The binder covers a mixed surface of a bacterial radical SAM core domain-containing protein, where β-strands and neighboring loops present arginine and lysine side chains among aromatic and polar ones.

Target sequence: MYDFANILFAGPCNRACPWCIGRLLPDRVNVSNLNEYPLRGLEGFVETVNRWRIPQVTLTGTVSDPQLYAHEARLLELLRERLHPCARLALHTNGVLALRRIDIFNRYDRACISFPSFNPATYARLTGSTHVPDLAAILRRATIPVKVSAVINEHNAGEVDEFVARCHEAGVRRLVFRTLYGDERRWSILPAYPVVKWFKGNAVLDYHGMEVTRWDFDRAECRSINLFADGTLGTSYLITRTPELRPAG

The binder is a 125-residue nanobody with the starting sequence: QVQLQESGGGLVQAGGSLRLSCTTSGFTDDSGDLSWFRQAPGEEREFVGAISERRGKTDYADSVEGRFTISRDNAKNTFYLQMNSLKTEDTAVYYCARWLFDDFFSDDDGIELVWGQGTQVTVSS

Folding the sequences together gives this model.
């Protein structure tokens, strides 16, 4: 049984993250699919998701972002028509285009926004741009659940308390801190707050009604179907399961 | 603490009907759809059907389409599998299951499927 499926986008990106894990993949899976319709391999992917009744299809990127896909709305329509009726559609994005494309954003069932800092200088060190998306405005316009994921390293570790507080004020309900591949450092994140539950060996804290997860361990065995940008189907998402494929921080 | 409890199994003659119940507790707003699976001796568990409240949809395996119906009692967190026109090949242990989505969509996230204990359905000829 498969737990989830991914549609992976590659091409030019509107951020230049030094840690972009997709750069570790072979060039053949990182050819751009941002202007292709229908996506290569899409029919076989849809058939596979339906045969296994895979509960969620996530649109995400290897070296780009799903919101840069020229046919995003049309793809969502096709997926809603062709997938089994109980399938969830999820978006993983850097949020740069979320407000501009809020109508399409809201057609997903849920989203995760990669958002490492409110501070423009810090944001630029982590993403290559000083233009910080307006997270509060995105959350006010969103009609779907939104989770925030923040990569933590030496550039933003000193901002954790402020970052958590500003996430809470912006209306974030679920926040996850992650480290980069090969970064075994453990960061002090809300040490005065109690652990209220554990998720796959990772502590989940309650910050005034906001869940905060310290993602220290990748201990889950994932069974996924992945549609890569070149149209190939894979049974594992190598970027997240092999330390050698994660970018150096 | 999430829990699922099936009931309503038993012995029935071919052509008869049964209604199974699945009582749920401890699930949150963002929990996934409720599904029914079955397992005959020596076989893998197979999908029977599912109901999605969020999408307002039901889904059934071809082998049970038109004979089985999934529904919910809004007042009691109870889901039903109405099984009509039963055949001997419907003999199995029936499980309800519900996806527990933790709110994390990372590349390595599992989505946990939580199972009930099962209830035996036996269809005699």
């Amino acid at each position: 049984m498969y737990d989830f499926a991914n549609i992976l986008f590659a091409g030019p990106c509107n951020r230049a993250c030094p840690w972009c894990i997709g750069r570790l993949l072979p060039d053949r899976v990182n050819v751009s699919n941002l202007n292709e319709y229908p996506l290569r391999g899409l029919e076989g992917f849809v058939e596979t998701v339906n045969r296994w009744r895979i509960p969620q299809v996530t649109l995400t990127g290897t070296v780009s972002d799903p919101q840069l896909y020229a046919h995003e709305a049309r793809l969502l329509e096709l997926l809603r028509e062709r997938l089994h009726p109980c399938a969830r559609l999820a978006l993983h994005t850097n949020g740069v285009l979320a407000l501009r494309r809020i109508d399409i954003f809201n057609r997903y069932d849920r989203a995760c926004i990669s958002f490492p800092s409110f501070n423009p200088a810090t944001y630029a060190r982590l993403t290559g741009s000083t233009h910080v998306p307006d997270l509060a405005a995105i959350l006010r316009r969103a009609t779907i659940p939104v989770k925030v994921s923040a990569v933590i390293n030496e550039h933003n570790a000193g901002e954790v308390d402020e970052f958590v507080a500003r996430c809470h004020e912006a209306g974030v309900r679920r926040l996850v801190f992650r480290t980069l591949y090969g970064d075994e450092r453990r960061w002090s994140i809300l040490p005065a707050y109690p652990v209220v539950k554990w998720f796959k060996g990772n502590a989940v804290l309650d910050y005034h009604g906001m869940e905060v997860t310290r993602w220290d361990f990748d201990r889950a065995e994932c069974r996924s179907i992945n549609l890569f940008a070149d149209g190939t189907l894979g049974t594992s998402y190598l970027i997240t399961r092999t330390p050698e494929l994660r970018p150096a921080g | 603490q999430v829990q699922l409890q099936e009931s309503g199994g038993g012995l029935v003659q071919a052509g008869g009907s049964l209604r199974l119940s699945c009582t749920t507790s401890g699930f949150t707003d963002d929990s996934g759809d409720l599904s029914w699976f079955r397992q005959a001796p020596g076989e893998e568990r197979e999908f029977v059907g599912a109901i999605s409240e969020r999408r307002g949809k039901t889904d059934y395996a071809d082998s049970v389409e038109g004979r089985f119906t999934i529904s919910r009692d809004n007042a009691k967190n109870t889901f039903y599998l109405q099984m009509n026109s039963l055949k001997t090949e419907d003999t199995a242990v029936y499980y309800c299951a519900r996806w527990l989505f933790d709110d994390f969509f990372s590349d390595d996230d599992g989505i946990e499927l939580v199972w009930g204990q099962g209830t035996q359905v036996t269809v005699s000829s």

Numbering runs sequentially along each chain and follows no antibody scheme. All structures are computed, and the effect of each edit is inferred from the predicted interface rather than measured. Initially, CDR2 lies against target P85 and C86, while CDR3 reaches the basic R110, K147 and R174 and the aromatic F199 and W215.

## Design 1

G32→Y in CDR1 is paired with D103→W in CDR3. G32 only grazes target R88, whereas D103 forms salt bridges with target R110 and R174 and a backbone hydrogen bond to K147. Predicted affinity is essentially unchanged, and the starting design is retained.

Y32 finds no steady partner and W103 merely brushes target R174 and E211, although binder F105 gains packing on target F199. The aspartate's salt bridges appear dispensable here, or their loss is offset.

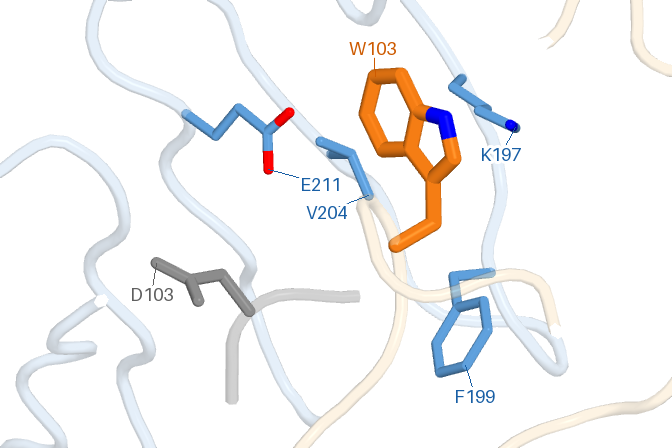
D103→W near target K197, F199, V204 and E211 (blue), with the old side chain (gray) overlaid on the pose of the new one (orange). The close-ups each come from a single predicted structure, whose polar contacts are dashed; only those that persist from model to model count as bonds in the text.

## Design 2

F104→Y adds a hydroxyl to a CDR3 ring that rests on target V176 and W215. The edit is expected to enhance affinity and is carried forward.

The tyrosine lies against target R174, K197, V204 and E211, hydrogen bonding to E211. Binder R55 gains a salt bridge with target D109, and binder F105 now meets target F199 and W215. A ring with a polar tip probably suits this patch, which offers both nonpolar surface and charged groups.

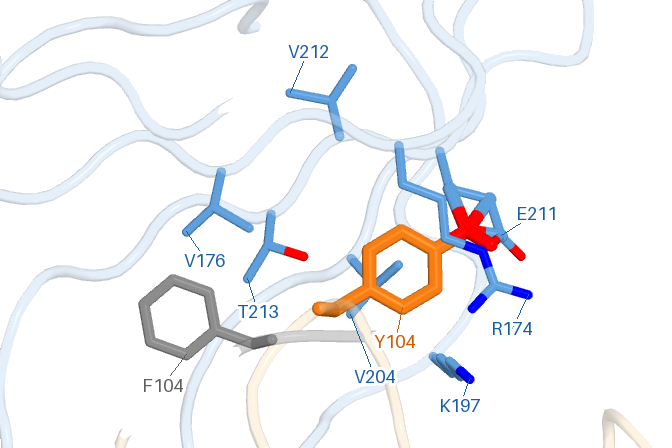
F104→Y among target R174, V176, K197, V204 and E211.

## Design 3

CDR2 receives A50→D and D59→H. A50 lightly touches target C86, and D59 pairs with target R53 while resting on P85. Predicted affinity is far lower than for design 2, the best design so far.

No reliable pose emerges, so new contacts cannot be assigned. Losing the salt bridge and placing a charge at a small nonpolar position are both plausible causes.

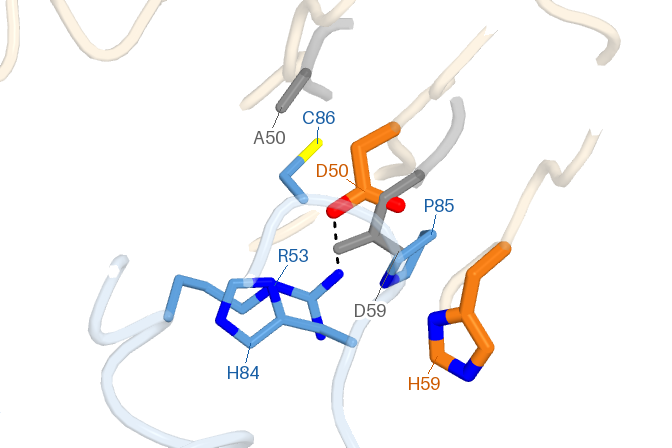
A50→D and D59→H beside target R53, H84, P85 and C86.

## Design 4

F105→G removes the CDR3 ring that lies against target F199 and W215. Predicted affinity is higher, making this the best design so far.

G105 forms a backbone hydrogen bond to target K147. Binder Y104 gains packing on target F199 and a hydrogen bond to K197, which loses its salt bridge with binder D102. Glycine may let the loop settle in a way that more than repays the lost aromatic contact.

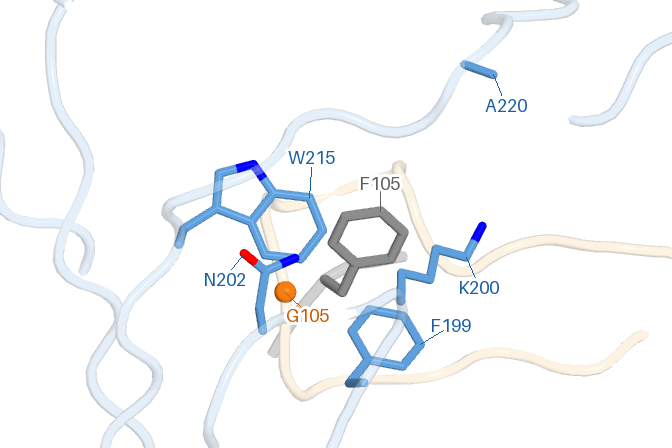
F105→G with target F199, K200, W215 and A220.

## Design 5

G110→Y puts a ring at a CDR3 position that only skims target F199 and K200. This is expected to reduce affinity relative to design 4.

Y110 contacts target F199, K200, A220 and C222, and binder E112 gains a salt bridge with K200. However, binder Y104 loses its packing on target R174 and its hydrogen bond to E211. Those losses need not be the cause, since the loop may simply need glycine's flexibility here.

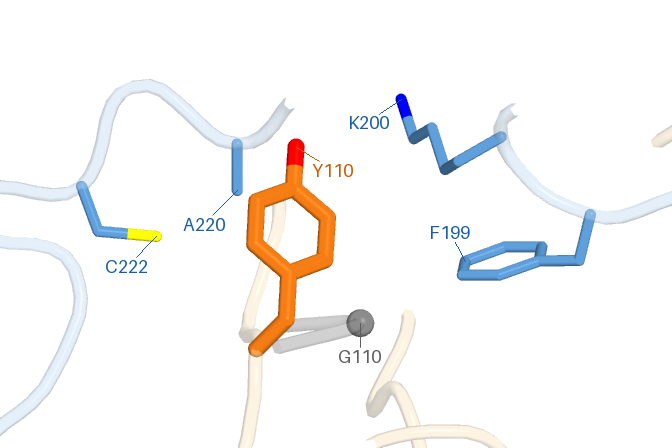
G110→Y beside target F199, K200, A220 and C222.

## Design 6

I111→V shortens a CDR3 side chain that sits against target F4 and Q56. Predicted affinity is lower, and isoleucine stays.

V111 instead touches target D3 and makes a backbone hydrogen bond to K200, while binder D108 loses its hydrogen bonds to target Q56 and T58. The longer isoleucine may hold this stretch of the loop in position for those bonds.

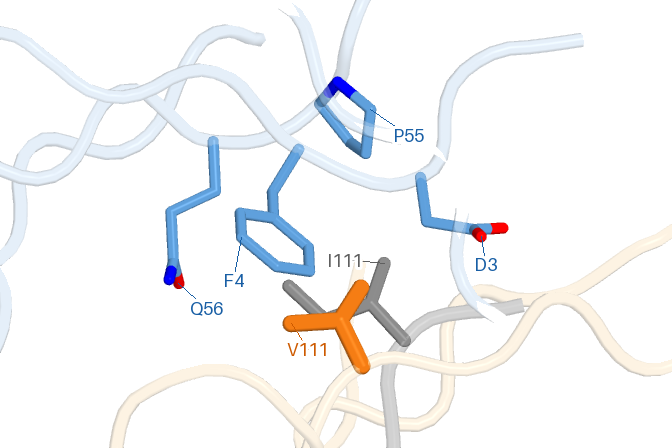
I111→V near target D3, F4, P55 and Q56.

## Design 7

D108→N neutralizes a CDR3 residue that contacts target F4, hydrogen bonds to Q56 and T58, and forms a salt bridge with R110. Expected affinity is about the same, so design 4 remains the best design so far.

N108 keeps the packing and hydrogen bonds without the salt bridge, and binder Y104 loses contact with target R174 and E211. Shape and hydrogen bonding seem to matter more than charge at position 108.

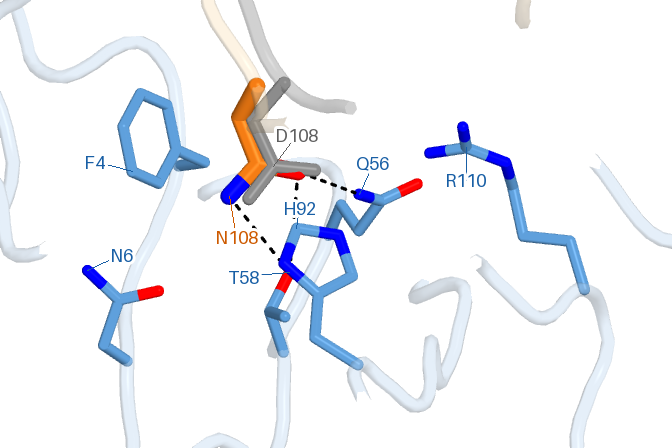
D108→N with target F4, Q56, T58 and R110.

## Design 8

This design combines A50→G, D103→L and G105→V. A50 grazes target C86, D103 pairs with target R110, and the G105 backbone bonds to target K147. Together the edits are expected to reduce affinity sharply, and none is kept.

The binder cannot be placed with confidence. Valine may restrict a backbone that benefits from glycine, but its effect cannot be separated from those of the other edits.

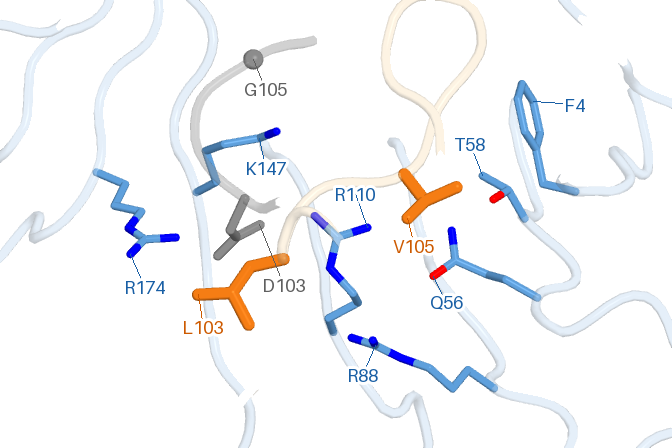
D103→L and G105→V overlaid on the earlier pose, near target R88, R110, K147 and R174.

## Design 9

CDR3 receives D103→I, G105→F and D107→G. D103 and G105 engage target R110 and K147, respectively, and D107 brushes target H92 and K147. Predicted affinity is lower than for design 4.

The binder shifts, with I103 against target R110, F105 against H92, and G107 scarcely reaching F4 and Y237. Binder Y104 loses its packing on target R174 and its hydrogen bond to K197. The new nonpolar contacts apparently fail to replace the polar ones on this basic patch.

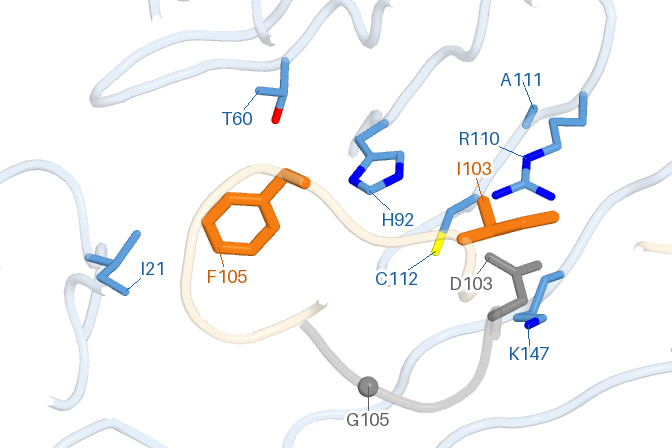
G105→F and D103→I near target H92, R110 and K147, with the old binder overlaid on the new pose.

## Design 10

A50→I and S106→T introduce β-branched side chains. A50 in CDR2 is in marginal contact with target C86, and S106 in CDR3 rests on target W215. A large drop in affinity is predicted, and both edits are discarded.

The pose is too uncertain for contacts to explain the result. Every design that alters A50 fares much worse, suggesting a structural role for alanine, although it is never edited alone.

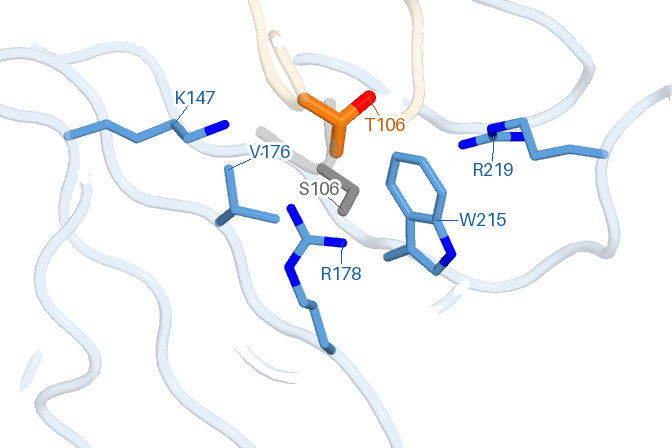
S106→T near target K147, V176, R178 and W215.

## Design 11

D108→S and I111→M alter two CDR3 residues that both touch target F4 and Q56, with D108 also bonding to T58 and R110. Relative to design 4, the pair is expected to reduce affinity.

S108 retains only the packing on F4, and M111 only that on Q56. Serine is probably too short for the hydrogen bonds that aspartate and asparagine make, though methionine may share the cost.

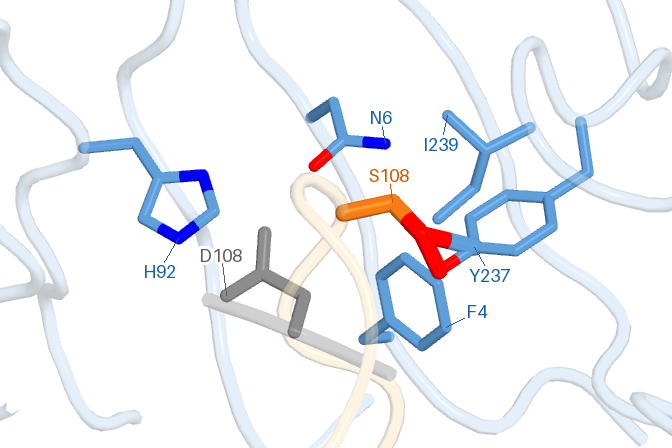
D108→S near target F4, N6 and H92, with the old binder superimposed on the new pose.

## Design 12

F101→R and S106→R add positive charge to CDR3, where F101 lies against target P55 and R88 and S106 against target W215. Predicted affinity falls, and neither edit is retained.

In a shifted pose, R101 only skims target R88, R110 and R174, and R106 makes glancing contacts around target F4 and H92. Binder D103 loses its salt bridge with target R110. Repulsion from the basic surface and lost packing are both likely contributors.

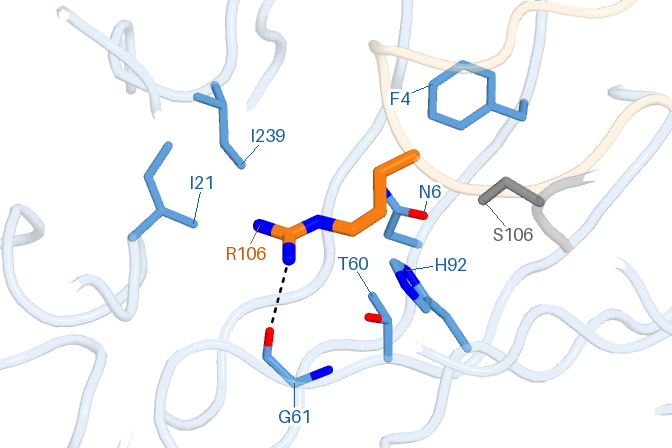
S106→R near target F4, N6, T60, H92 and I239, with the old binder overlaid on the new pose.

## Design 13

R54→K in CDR2 accompanies I111→V. R54 contacts target D109 and the like-charged R88, while I111 sits on target F4 and Q56. Predicted affinity is lower than for design 4.

K54 has no steady partner, and V111 touches the target only lightly. As in design 6, binder D108 loses its hydrogen bonds to target Q56 and T58, so valine could account for the decline.

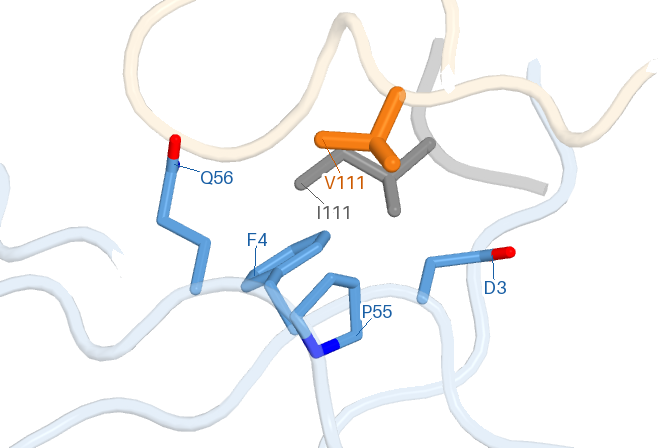
I111→V beside target D3, F4, P55 and Q56.

## Design 14

The edits are D30→W in CDR1 and D109→N in CDR3. D30 grazes target R88; binder D109 rests on target W215, makes a backbone hydrogen bond to K200, and lies near the like-charged D218. The combination is expected to reduce affinity and is set aside.

N109 keeps the packing and backbone bond and now hydrogen bonds to D218, while W30 finds no lasting contact. Binder S106 leaves target W215, and binder R55 loses its bond to the target P85 backbone. These losses, or the unpartnered tryptophan, may outweigh the relief of repulsion.

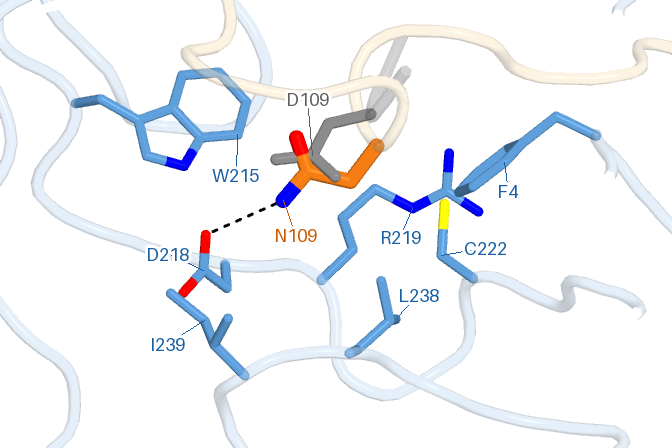
Binder D109→N near target W215, D218, R219 and C222.

## Design 15

D59→S and W99→M affect neighboring patches: D59 in CDR2 pairs with target R53 and touches P85, while W99 in CDR3 covers target D3 and P55. Predicted affinity is much lower, leaving design 4 in place.

No dependable pose is obtained. Together with design 3, this suggests that the R53 salt bridge matters, although losing the broad tryptophan ring could be equally responsible.

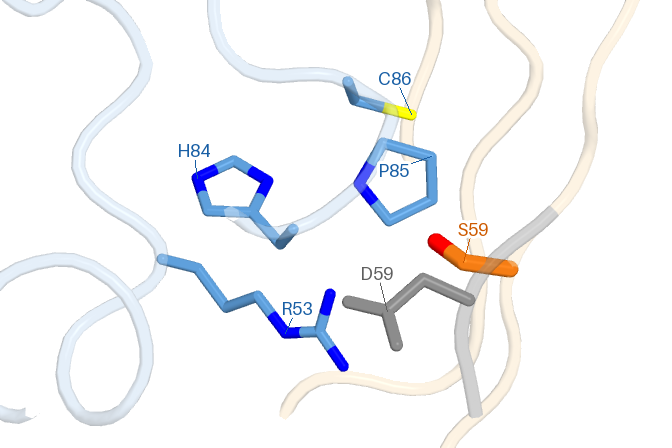
D59→S with target R53, H84, P85 and C86.

## Design 16

R54→V, S106→V and D109→T are made together. R54 lies against target R88 and D109, and S106 against target W215. Binder D109 also touches W215, bonds through its backbone to target K200, and sits near D218. Predicted affinity is higher than for design 4, and all three edits are carried forward.

V54 keeps the contact with target R88, V106 spans R178 and W215, and T109 meets W215, A220 and C222. Removing two like-charge pairings while extending the packing around W215 probably helps, but no single edit can be credited.

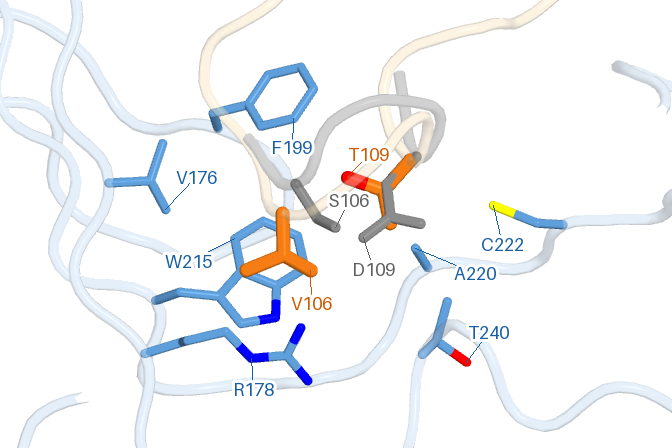
Binder D109→T and S106→V among target R178, W215, A220 and C222.

## Design 17

V106→P is combined with D108→N. V106 rests on target R178 and W215, and D108 contacts target F4 and hydrogen bonds to Q56 and T58. The pair is expected to enhance affinity over design 16 and is kept.

P106 extends its packing to target V176, N108 preserves the aspartate's contacts, and binder D33 gains a salt bridge with target R88 as binder D30 loses one with target R174. Proline may stiffen the loop in a suitable shape. The neutral result for D108→N in design 7 fits this reading, although the surrounding sequence differs.

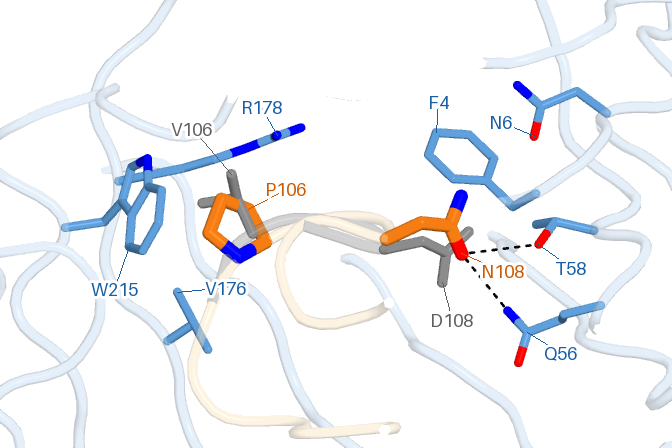
D108→N and V106→P with target F4, Q56, T58, V176, R178 and W215.

## What the predictions favor

Design 17 is the best overall, with far higher predicted affinity than the start. It carries R54→V, F104→Y, F105→G, S106→P, D108→N and D109→T.

Final sequence: QVQLQESGGGLVQAGGSLRLSCTTSGFTDDSGDLSWFRQAPGEEREFVGAISEVRGKTDYADSVEGRFTISRDNAKNTFYLQMNSLKTEDTAVYYCARWLFDDYGPDNTGIELVWGQGTQVTVSS

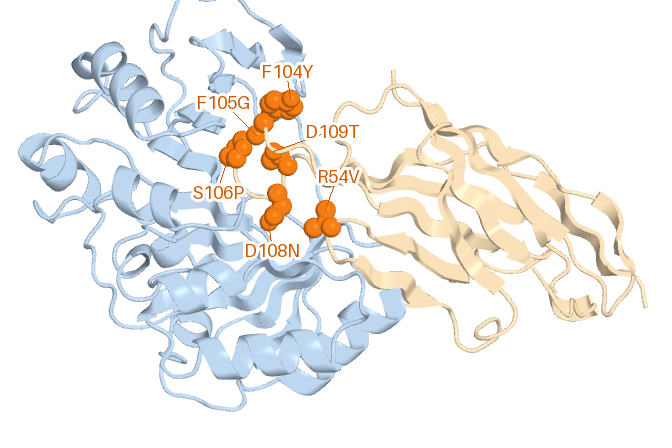
The final complex, with the target in pale blue, the binder in pale orange, and side chains that differ from the start as orange spheres.

The predictions favor an interface carried mainly by CDR3. Single edits support tyrosine at binder position 104, against target K197 and E211, glycine at 105 and 110, and isoleucine at 111. Position 108 suits aspartate or asparagine, either of which bonds to target Q56 and T58. Combined edits suggest proline at 106 and threonine at 109 around target W215, and valine at 54 beside target R88. With similar uncertainty, they favor keeping binder A50, the aromatic W99 and F101 over target P55, and an acidic residue at 59 opposite target R53.

The changes to avoid, on these predictions, are added arginines facing the basic surface, bulky side chains at the CDR3 glycines, and edits that disturb the hydrogen bonds to target Q56 and T58.